A walk through the design of an antibody Fv against a lysozyme inhibitor LprI family protein

The target is a lysozyme inhibitor LprI family protein from Microbulbifer, and the binder is an antibody Fv, the paired variable domains of a heavy and a light chain. The site is mostly helical, and its chemistry is mixed. Four basic residues, K59, R63, R66 and R74, call for negative charge or hydrogen bonds, while L60, L62, P67 and L81 offer greasy surface that prefers nonpolar partners. Y58 and the glutamines Q70, Q71 and Q77 can go either way. A binder has to satisfy the charges without wasting the greasy surface between them.

Target sequence: MKVLWWLVLLLTYSLVGIDYDWNKWQEQCNPEERTQLELNKCAHQQFLLSDSELNDTYKLILRSLRPEQQQQLRAEQGLWLKARDSKCRAQADDEAAGGSIWPMLYELCRASVTQHRTQELRDWKS

Starting binder: VH: EVKLEESGGGLVQPGGSMKLSCAASGFAFSPFFMDWVRQSPEKGLEWVAEIADKDFDYAIHYAESVKGRFTVSRDDSKSSVYLQMNSLRAEDTGIYYCSGANSYYWGQGTLVTVSA VL: QVVLTQSPGIMSASPGEKVTITCSASSSVDRMYWFQQKPGTSPKLWIYSTNTLASGVPARFRGSGSGTSYSLTISRMEAEDAATYYCQQYNVDYITFGGGTKLEIK

The predicted pose of the binder on its target:
């Protein structure tokens, strides 16, 4: 199961990267002091902030490229977006089993993977 | 051959309205940002408006000098972008260019003259 | 918003002379773009992303700079290089141009 094995590795890598994001999570969302509903909303907000930074970065990198390179990056980004949401849904399903924590796990995964992609785009070279 | 072709310019009185059109051909129009840029002897090149593609939810940005008076739009099925200009002022006089793919493609421009 | 100031506004150069046009930004920018415009024509992208020549631009042109200070250099002036040159920066929600430098041949 090569795909599932890589998904586990990405989850583990996300958890390692989340150690740094987990500190921000604790600072910004204060999880010991909030209800699960409040945590789900806070996680969604963290994703929205990460997604906004990604889109800004993506726009600026596209503007630095020739038209044919823009087409290449757009194709790569489109595939990445589909993979992100699918991967994070599978991770949340595996960890939460349909519980009330599911939205928080989904959104934290999306935030973390999105932050990593933003850095990849900053380093993107044609 | 890439081609951007502006139309709709002309003479208009202050306070009047005018709509510019830009038709594109020779490249895949829909995945690119489109811009309007104007030029006058007094100000040189001045960016007017940007309209993004579908990947950016067709986000629109305007120069401060035209906010509230100008409206940019696009029709991907016609490979076209438009600029509706209202409450025109003498300062809006200039050559209006349509620009695509983040300024890689430019039209020849259409002259807008705002004068009594 | 970032203001771009070009210097000089007008200059003349003899054939073969080295030419340098500068663009100063009121705050730091990551990249600068340059356009060439000849009378009666639309602007053409000349140098993008600070230092990469657009297709068909002669190798005698160079772009350089970082932060608030950018330049366009012609190693040896040719008669065909006489034109107005504009610098430009992108931001996420706006674009600004420099005032232009008119380069004339002596």
């Amino acid at each position: 199961m090569k795909v599932l094995w890589w998904l586990v590795l990405l989850l583990t890598y996300s958890l390692v990267g989340i150690d740094y994001d987990w500190n921000k999570w604790q600072e910004q969302c204060n999880p010991e002091e909030r209800t699960q509903l409040e945590l789900n909303k806070c996680a969604h907000q963290q994703f929205l902030l990460s997604d906004s930074e990604l889109n800004d970065t993506y726009k600026l990198i596209l503007r630095s490229l020739r038209p044919e390179q823009q087409q290449q990056l757009r194709a790569e980004q489109g595939l990445w977006l589909k993979a992100r949401d699918s991967k994070c849904r599978a991770q949340a399903d595996d960890e939460a089993a349909g519980g009330s924590i599911w939205p928080m796990l989904y959104e934290l995964c999306r935030a973390s993977v999105t932050q990593h992609r933003t850095q990849e785009l900053r380093d993107w070279k044609s | 051959e890439v081609k951007l072709e502006e139309s709709g310019g002309g003479l208009v009185q202050p306070g009047g309205s005018m709509k510019l059109s830009c038709a594109a051909s020779g490249f895949a129009f829909s995945p690119f940002f489109m811009d309007w840029v104007r030029q006058s002897p007094e100000k040189g090149l001045e960016w007017v408006a940007e309209i993004a593609d579908k990947d950016f939810d067709y986000a629109i940005h305007y120069a401060e000098s035209v906010k509230g008076r100008f409206t940019v739009s696009r029709d991907d099925s016609k490979s076209s972008v438009y600029l509706q200009m209202n409450s025109l002022r003498a300062e809006d006089t200039g050559i209006y260019y349509c620009s695509g793919a983040n300024s890689y493609y430019w039209g020849q421009g259409t002259l807008v003259t705002v004068s009594a | 918003q970032v203001v771009l100031t070009q210097s000089p506004g007008i200059m003349s150069a003899s054939p073969g002379e080295k030419v340098t046009i500068t663009c100063s930004a009121s705050s730091s920018v990551d990249r600068m773009y340059w356009f060439q415009q000849k009378p009666g024509t639309s602007p053409k992208l000349w140098i993008y992303s600070t230092n990469t020549l657009a297709s068909g631009v002669p190798a005698r042109f160079r772009g350089s700079g970082s932060g608030t200070s950018y330049s366009l250099t012609i190693s040896r002036m040719e008669a065909e290089d006489a034109a107005t040159y504009y610098c430009q920066q992108y931001n996420v929600d706006y674009i600004t141009f420099g005032g232009g430098t008119k380069l004339e041949i002596k």

Binder residues carry the prefix H: (heavy chain) or L: (light chain); residues without a prefix belong to the target. Numbering is sequential along each chain. The structures and the rankings alike are computed, resting on predicted interface quality, and no experiment stands behind them.

In the starting model, H:E50 forms salt bridges with K59 and R63, and H:D53 and H:D55 do the same with R74. H:F56 packs against Y58, K59 and L62, while H:Y104 covers L65, R66 and P67. The light chain adds L:Y90 against R63 and L:V92 against D56 and L60. Each trial below modifies the template, meaning the best design so far, and a replacement is carried forward only if its trial outranks that template.

Trial 1 makes three heavy-chain replacements: F33→L in CDR-H1, D55→A in CDR-H2 and N102→D in CDR-H3. Together they are predicted to impair binding severely, and the template stays as it was. Before the change, H:F33 packs on K59, H:D55 pairs with R74 and H:N102 rests on R63. Afterwards the model finds no placement it can trust, so there are no new contacts to read. One plausible contributor is D55→A, which trades a charge facing R74 for a small methyl group, but the three replacements cannot be separated.

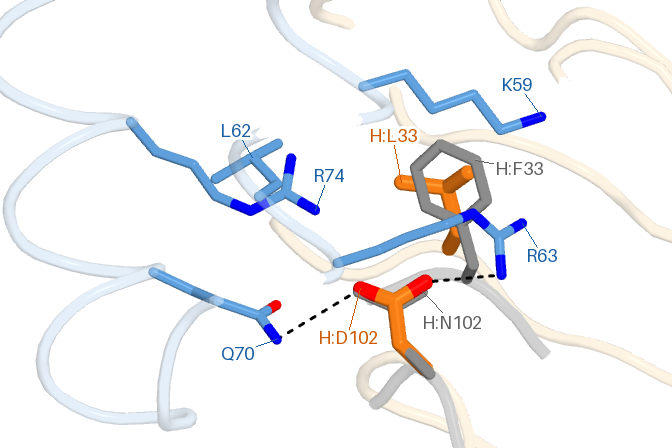
Close-up of H:N102→D and H:F33→L near K59, R63 and R74, with the old side chains in gray, the new ones in orange and the target's residues in blue. Throughout, dashed lines are the polar contacts of just the one model drawn; the text counts only contacts that most of the models share.

Trial 2 combines H:F33→I in CDR-H1 with L:Y90→F in CDR-L3. The predicted effect is positive, and the pair becomes the new template. H:I33 keeps the packing on K59 and adds R63. L:Y90 touched only R63, whereas L:F90 also reaches L60 and S64. Nearby, H:D55 now hydrogen-bonds to Y58 and packs on it, and the H:N102 side chain bonds to the backbone of R63. Losing the tyrosine hydroxyl probably suits the contact with L60, though the trial does not show which replacement matters more.

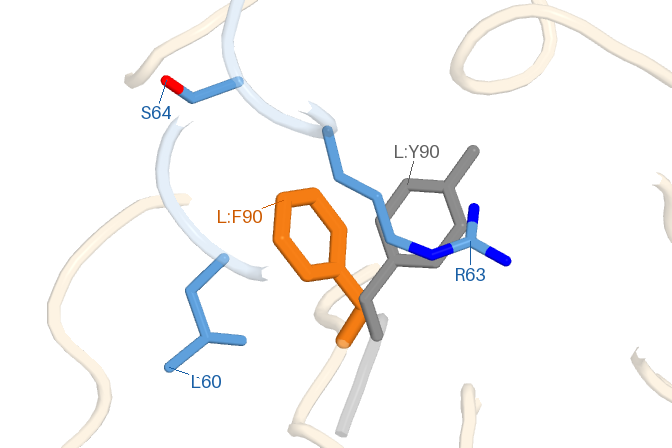
Close-up of L:Y90→F beside L60, R63 and S64.

Trial 3 tries H:F56→Y in CDR-H2, H:Y104→F in CDR-H3 and L:F90→W in CDR-L3. By the score the result is far inferior, so the template is unchanged. In the template, H:F56 packs on Y58, K59 and L62, H:Y104 on P67, and L:F90 on L60, R63 and S64. The variant has no reliable pose, which leaves the cause open. Perhaps the larger indole of L:W90 is hard to fit where a phenyl ring sat, but either of the other changes could also be responsible.

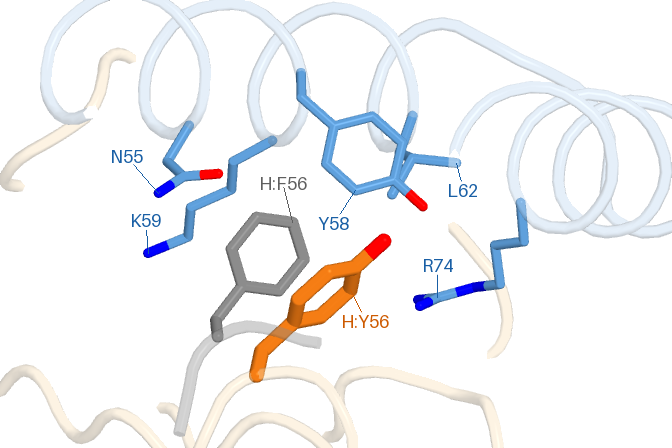
Close-up of H:F56→Y, laid onto the earlier design's pose, near Y58, K59 and L62.

Trial 4 brings together H:D55→N in CDR-H2, L:S55→G in CDR-L2 and L:V92→R in CDR-L3. This set is computed to be strongly unfavorable, and the template is kept. H:D55 had contacted Y58 and paired with R74; L:V92 had packed on D56 and L60, with its backbone bonded to K59; L:S55 had no steady contact with the target. Once again the new pose is not dependable. A likely liability is V92→R, which puts a long positive side chain near the positive K59, but H:D55→N also gives up a charge opposite R74.

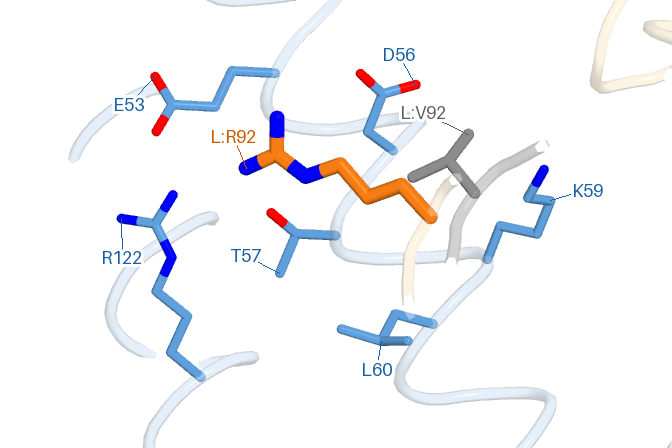
Close-up of L:V92→R near D56, K59 and L60.

Trial 5 introduces H:P31→S and H:F32→Y in CDR-H1, with L:S55→D in CDR-L2. The predicted effect is close to neutral, and the template remains in place. H:S31 keeps the backbone hydrogen bond to R74 that H:P31 made. H:Y32 retains the packing on P67 and Q70, adds Q71, and gains side-chain hydrogen bonds to Q71 and to the backbone of P67. L:D55 now forms a salt bridge with R66. On paper these are gains, yet the ranking hardly moves; perhaps the cost of stripping water from the polar groups offsets them.

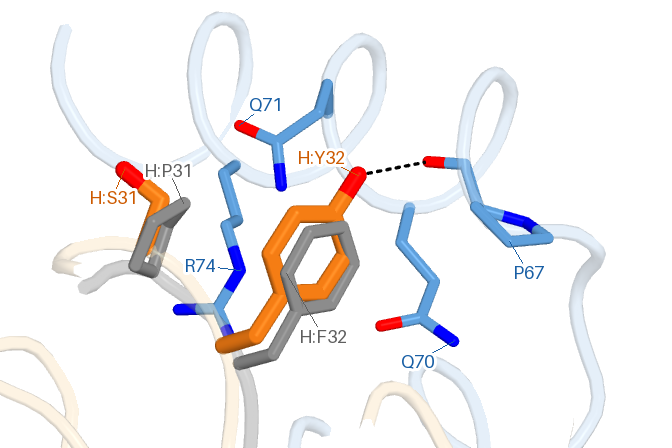
Close-up of H:F32→Y and H:P31→S near P67, Q70, Q71 and R74.

Trial 6 replaces three heavy-chain residues: P31→I in CDR-H1, then D55→L and F56→L in CDR-H2. The combination is predicted to improve binding, and all three are carried forward. H:I31 exchanges a backbone hydrogen bond to R74 for side-chain packing on Q71 and R74. H:D55 gives up its salt bridge with R74, but H:L55 spreads over Y58, R74, Q77 and L81. H:L56 still covers Y58 and K59, now touching N55 instead of L62. The backbone of H:A101 also gains a hydrogen bond to Q70. The broader nonpolar contact at H:L55 is a reasonable explanation, but the credit belongs to the set.

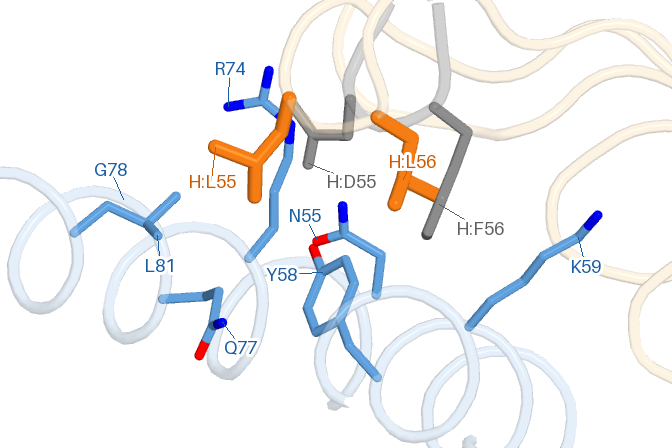
Close-up of H:D55→L and H:F56→L near Y58, K59, R74, Q77 and L81.

Trial 7 makes a single replacement, L:R31→G in CDR-L1. It is superior to the template by the score and becomes the new one. L:R31 had packed on S64, while L:G31 has no steady contact of its own. Around it, the L:Y33 side chain bonds to the backbone of R63, and the backbones of L:N91 and L:V92 bond to R63. In exchange, H:D35 loses a salt bridge with R63, and L:F90 lets go of L60 and S64. Because nothing else was changed, the predicted gain can be assigned to this position. Perhaps a bulky positive side chain is unwelcome so close to the basic R63.

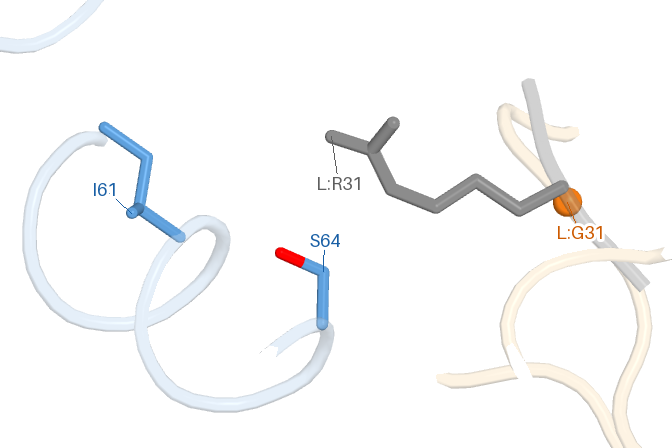
Close-up of L:R31→G near I61 and S64.

Trial 8 pairs H:K54→E with H:L55→Q, neighbors in CDR-H2. Binding is predicted to be much weaker, and the template stands. H:K54 had only a marginal contact with R74, and H:E54 has none that is steady. H:L55 had packed on Y58, R74, Q77 and L81; H:Q55 packs on Y58 alone, with side-chain hydrogen bonds to Y58 and to the backbone of R74. The likely reason is that a polar amide poorly replaces leucine's nonpolar cover, although K54→E may contribute.

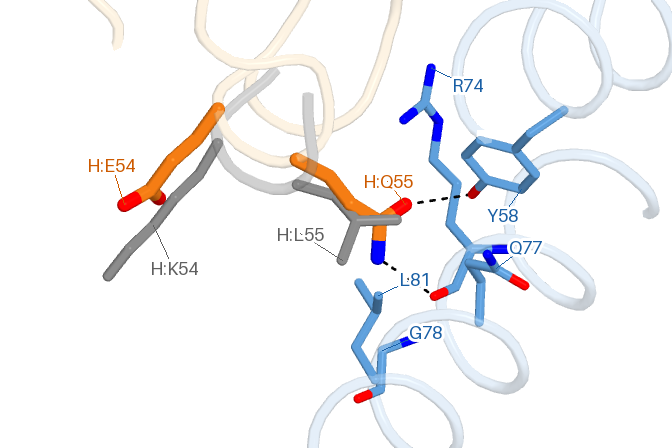
Close-up of H:L55→Q and H:K54→E near Y58, R74, Q77 and L81.

Trial 9 changes H:K54→T in CDR-H2, H:Y104→E in CDR-H3 and L:V92→I in CDR-L3. The trio is computed to be unfavorable, so none of it is kept. H:T54 gains a hydrogen bond to R74. H:E104 keeps P67 but loses the packing on L65 and R66 that H:Y104 supplied. L:I92 still packs on D56 and L60, but its backbone bonds only to K59, no longer to R63 as well. H:N102 also swaps a hydrogen bond to Q70 for one to the backbone of R63. Losing the broad aromatic side chain at H:104 is a probable cause, not a proven one.

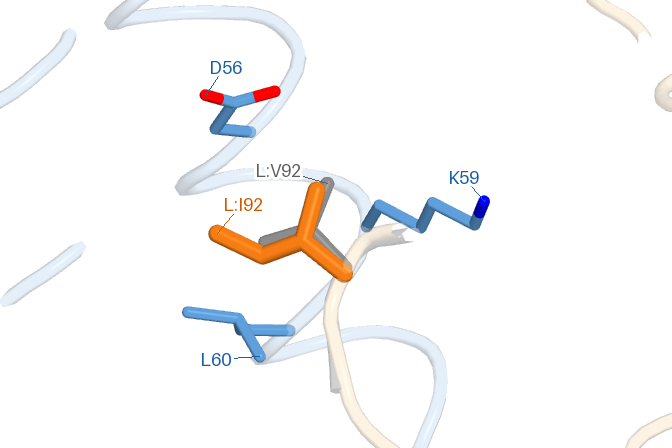
Close-up of L:V92→I near D56, K59 and L60.

Trial 10 joins H:E50→Q in CDR-H2 to L:F90→W in CDR-L3. The result is inferior by the score, and the template does not change. H:E50 had salt bridges with both K59 and R63; H:Q50 manages one hydrogen bond, to K59. L:W90 still packs on R63 and adds a backbone hydrogen bond to it, but the hydrogen bonds from L:S49, L:N91 and L:V92 to this stretch of the target disappear. Neutral glutamine cannot form a salt bridge with two basic residues, which probably accounts for part of the loss.

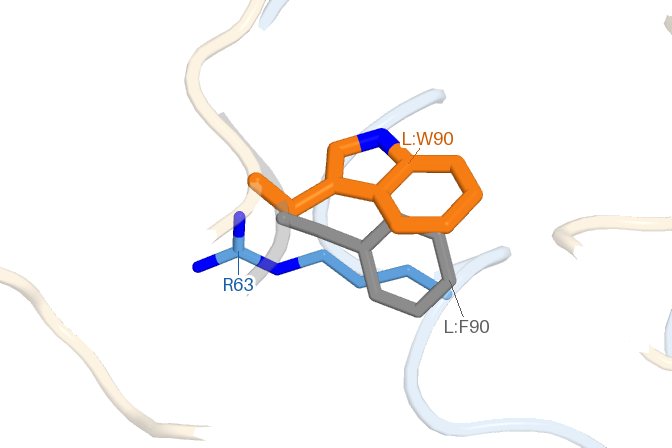
Close-up of L:F90→W beside R63.

Trial 11 alters H:L55→F and H:L56→Q in CDR-H2, plus L:S49→N in CDR-L2. The predicted effect is strongly negative, and the template is retained. H:F55 keeps every contact of H:L55 and adds G78. L:N49 keeps the side-chain hydrogen bond to the backbone of S64 and also packs there. H:Q56, however, touches only Y58, where H:L56 had also covered N55 and K59, and H:D53 loses its salt bridge with R74. A polar side chain at H:56 may be the weak point, but the bulkier ring at H:55 cannot be cleared.

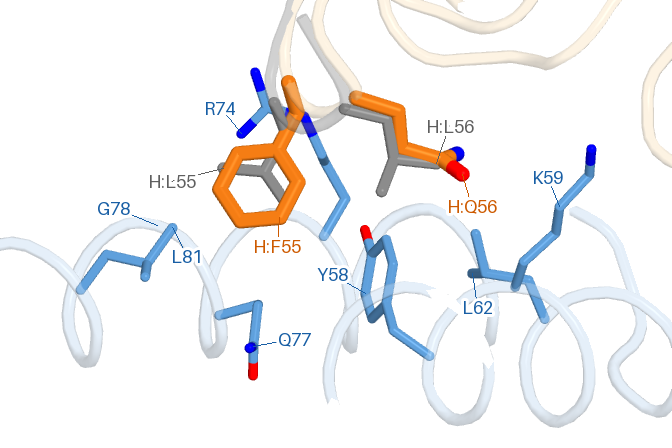
Close-up of H:L55→F and H:L56→Q near Y58, K59, R74, G78 and L81.

Trial 12 is a lone replacement, H:Y104→Q in CDR-H3. It is predicted to impair binding, and H:Y104 stays. The tyrosine packs on L65, R66 and P67; the glutamine packs only on P67, with a side-chain hydrogen bond to the backbone of L65. On the light chain, L:Y33 and L:N91 lose their hydrogen bonds to the backbone of R63 and to R63, respectively. With one position changed, the predicted loss traces to it, and the smaller nonpolar surface of glutamine is the likely reason.

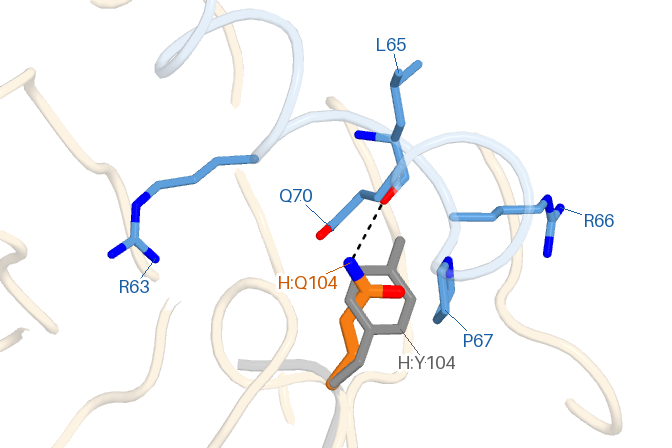
Close-up of H:Y104→Q near L65, R66 and P67.

Trial 13 also changes one residue, H:I33→D in CDR-H1. The computed effect is strongly unfavorable, and H:I33 remains. Isoleucine packs on K59, whereas the aspartate forms a salt bridge with R74. Meanwhile H:E50 loses its salt bridge with R63, and H:F32 shifts from P67 toward Q71 and R74. The new charge pair seems to come at the expense of contacts already in place.

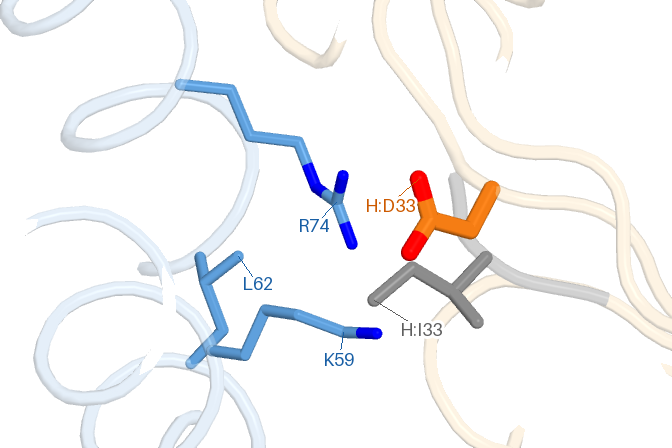
Close-up of H:I33→D near K59, L62 and R74.

Trial 14 assembles H:E50→Q in CDR-H2, H:N102→Y in CDR-H3 and L:F90→Y in CDR-L3. It ranks far below the template, which is kept. Here the binder sits differently on the target. H:Q50 has no steady contact, H:Y102 packs on E76, L79 and W80 with a side-chain hydrogen bond to the backbone of L79, and L:Y90 packs on L79. The template's H:N102 had instead hydrogen-bonded to R63 and Q70. Tyrosine is much larger than asparagine and may not fit in the original arrangement, though the shift could stem from any of the three.

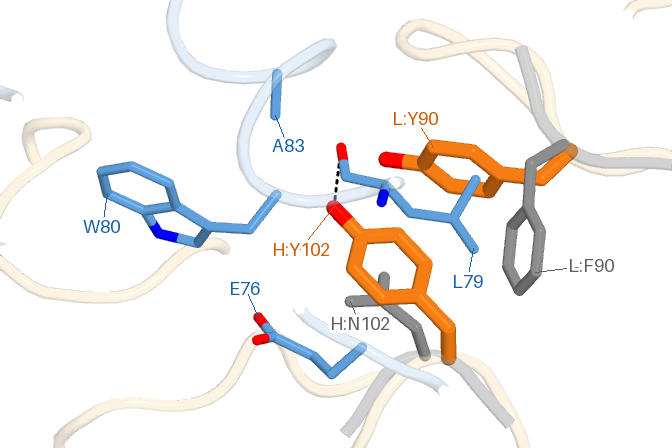
Close-up of H:N102→Y and L:F90→Y, with the old binder laid onto the new pose, near E76, L79 and W80.

Trial 15 combines H:L55→Q in CDR-H2 with H:Y104→V and H:Y105→N in CDR-H3. Binding is predicted to suffer badly, and the template survives. H:Q55 hydrogen-bonds to Y58 and R74 but no longer packs on R74, Q77 or L81. H:V104 keeps only P67, and H:N105 loses the contact with P67 that H:Y105 made. H:D35 regains a salt bridge with R63, without rescuing the ranking. The shared loss of nonpolar cover is the simplest explanation, with no way to divide it among the three.

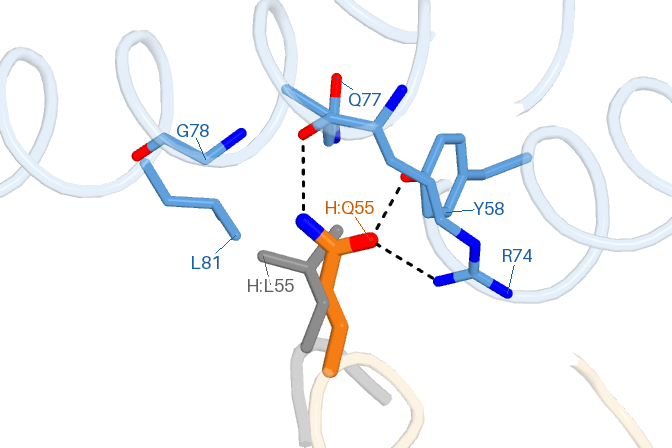
Close-up of H:L55→Q near Y58, R74, Q77, G78 and L81.

The best design overall is therefore the one from trial 7. It differs from the start by H:P31→I, H:F33→I, H:D55→L, H:F56→L, L:R31→G and L:Y90→F, and it is predicted to be far superior to the starting binder.

Final binder: VH: EVKLEESGGGLVQPGGSMKLSCAASGFAFSIFIMDWVRQSPEKGLEWVAEIADKLLDYAIHYAESVKGRFTVSRDDSKSSVYLQMNSLRAEDTGIYYCSGANSYYWGQGTLVTVSA VL: QVVLTQSPGIMSASPGEKVTITCSASSSVDGMYWFQQKPGTSPKLWIYSTNTLASGVPARFRGSGSGTSYSLTISRMEAEDAATYYCQQFNVDYITFGGGTKLEIK

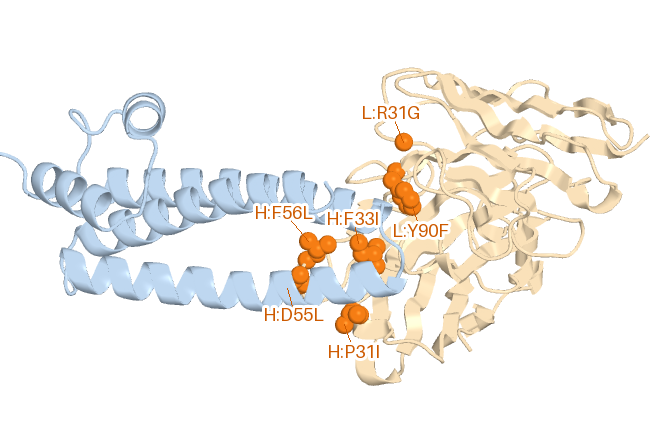
The whole final complex, with the target in pale blue, the binder in pale orange and the side chains that differ from the start as orange spheres.

What does this target want from a binder? The predictions favor a few well-placed acids surrounded by nonpolar and aromatic cover. H:E50 spans K59 and R63, and both trials that neutralize it rank lower, though always alongside other changes. H:D53 pairs with R74 and was never varied. At H:55, leucine over Y58, R74, Q77 and L81 is favored; alanine, asparagine, glutamine and phenylalanine all appear in losing sets, so neither polarity nor extra ring size has helped there. Leucine also serves at H:56, where glutamine and tyrosine came with losses.

H:Y104 is best left as a broad aromatic over L65, R66 and P67: glutamine alone is predicted to be worse, and the sets with glutamate, valine or phenylalanine also lost. H:33 favors isoleucine, and aspartate alone is clearly disfavored despite its salt bridge. H:32 appears tolerant, since tyrosine came in a set that ranked about even. On the light chain, glycine at L:31 is favored over arginine on its own evidence. Phenylalanine at L:90 and valine at L:92 belong to the best design, while their tested alternatives appear only in losing combinations.

Above all, the predictions advise against trading nonpolar cover for a new hydrogen bond or salt bridge, and against adding positive charge near K59 and R63. One loose end remains: L:D93 sits close to D56, a pairing of like charges that no trial addressed.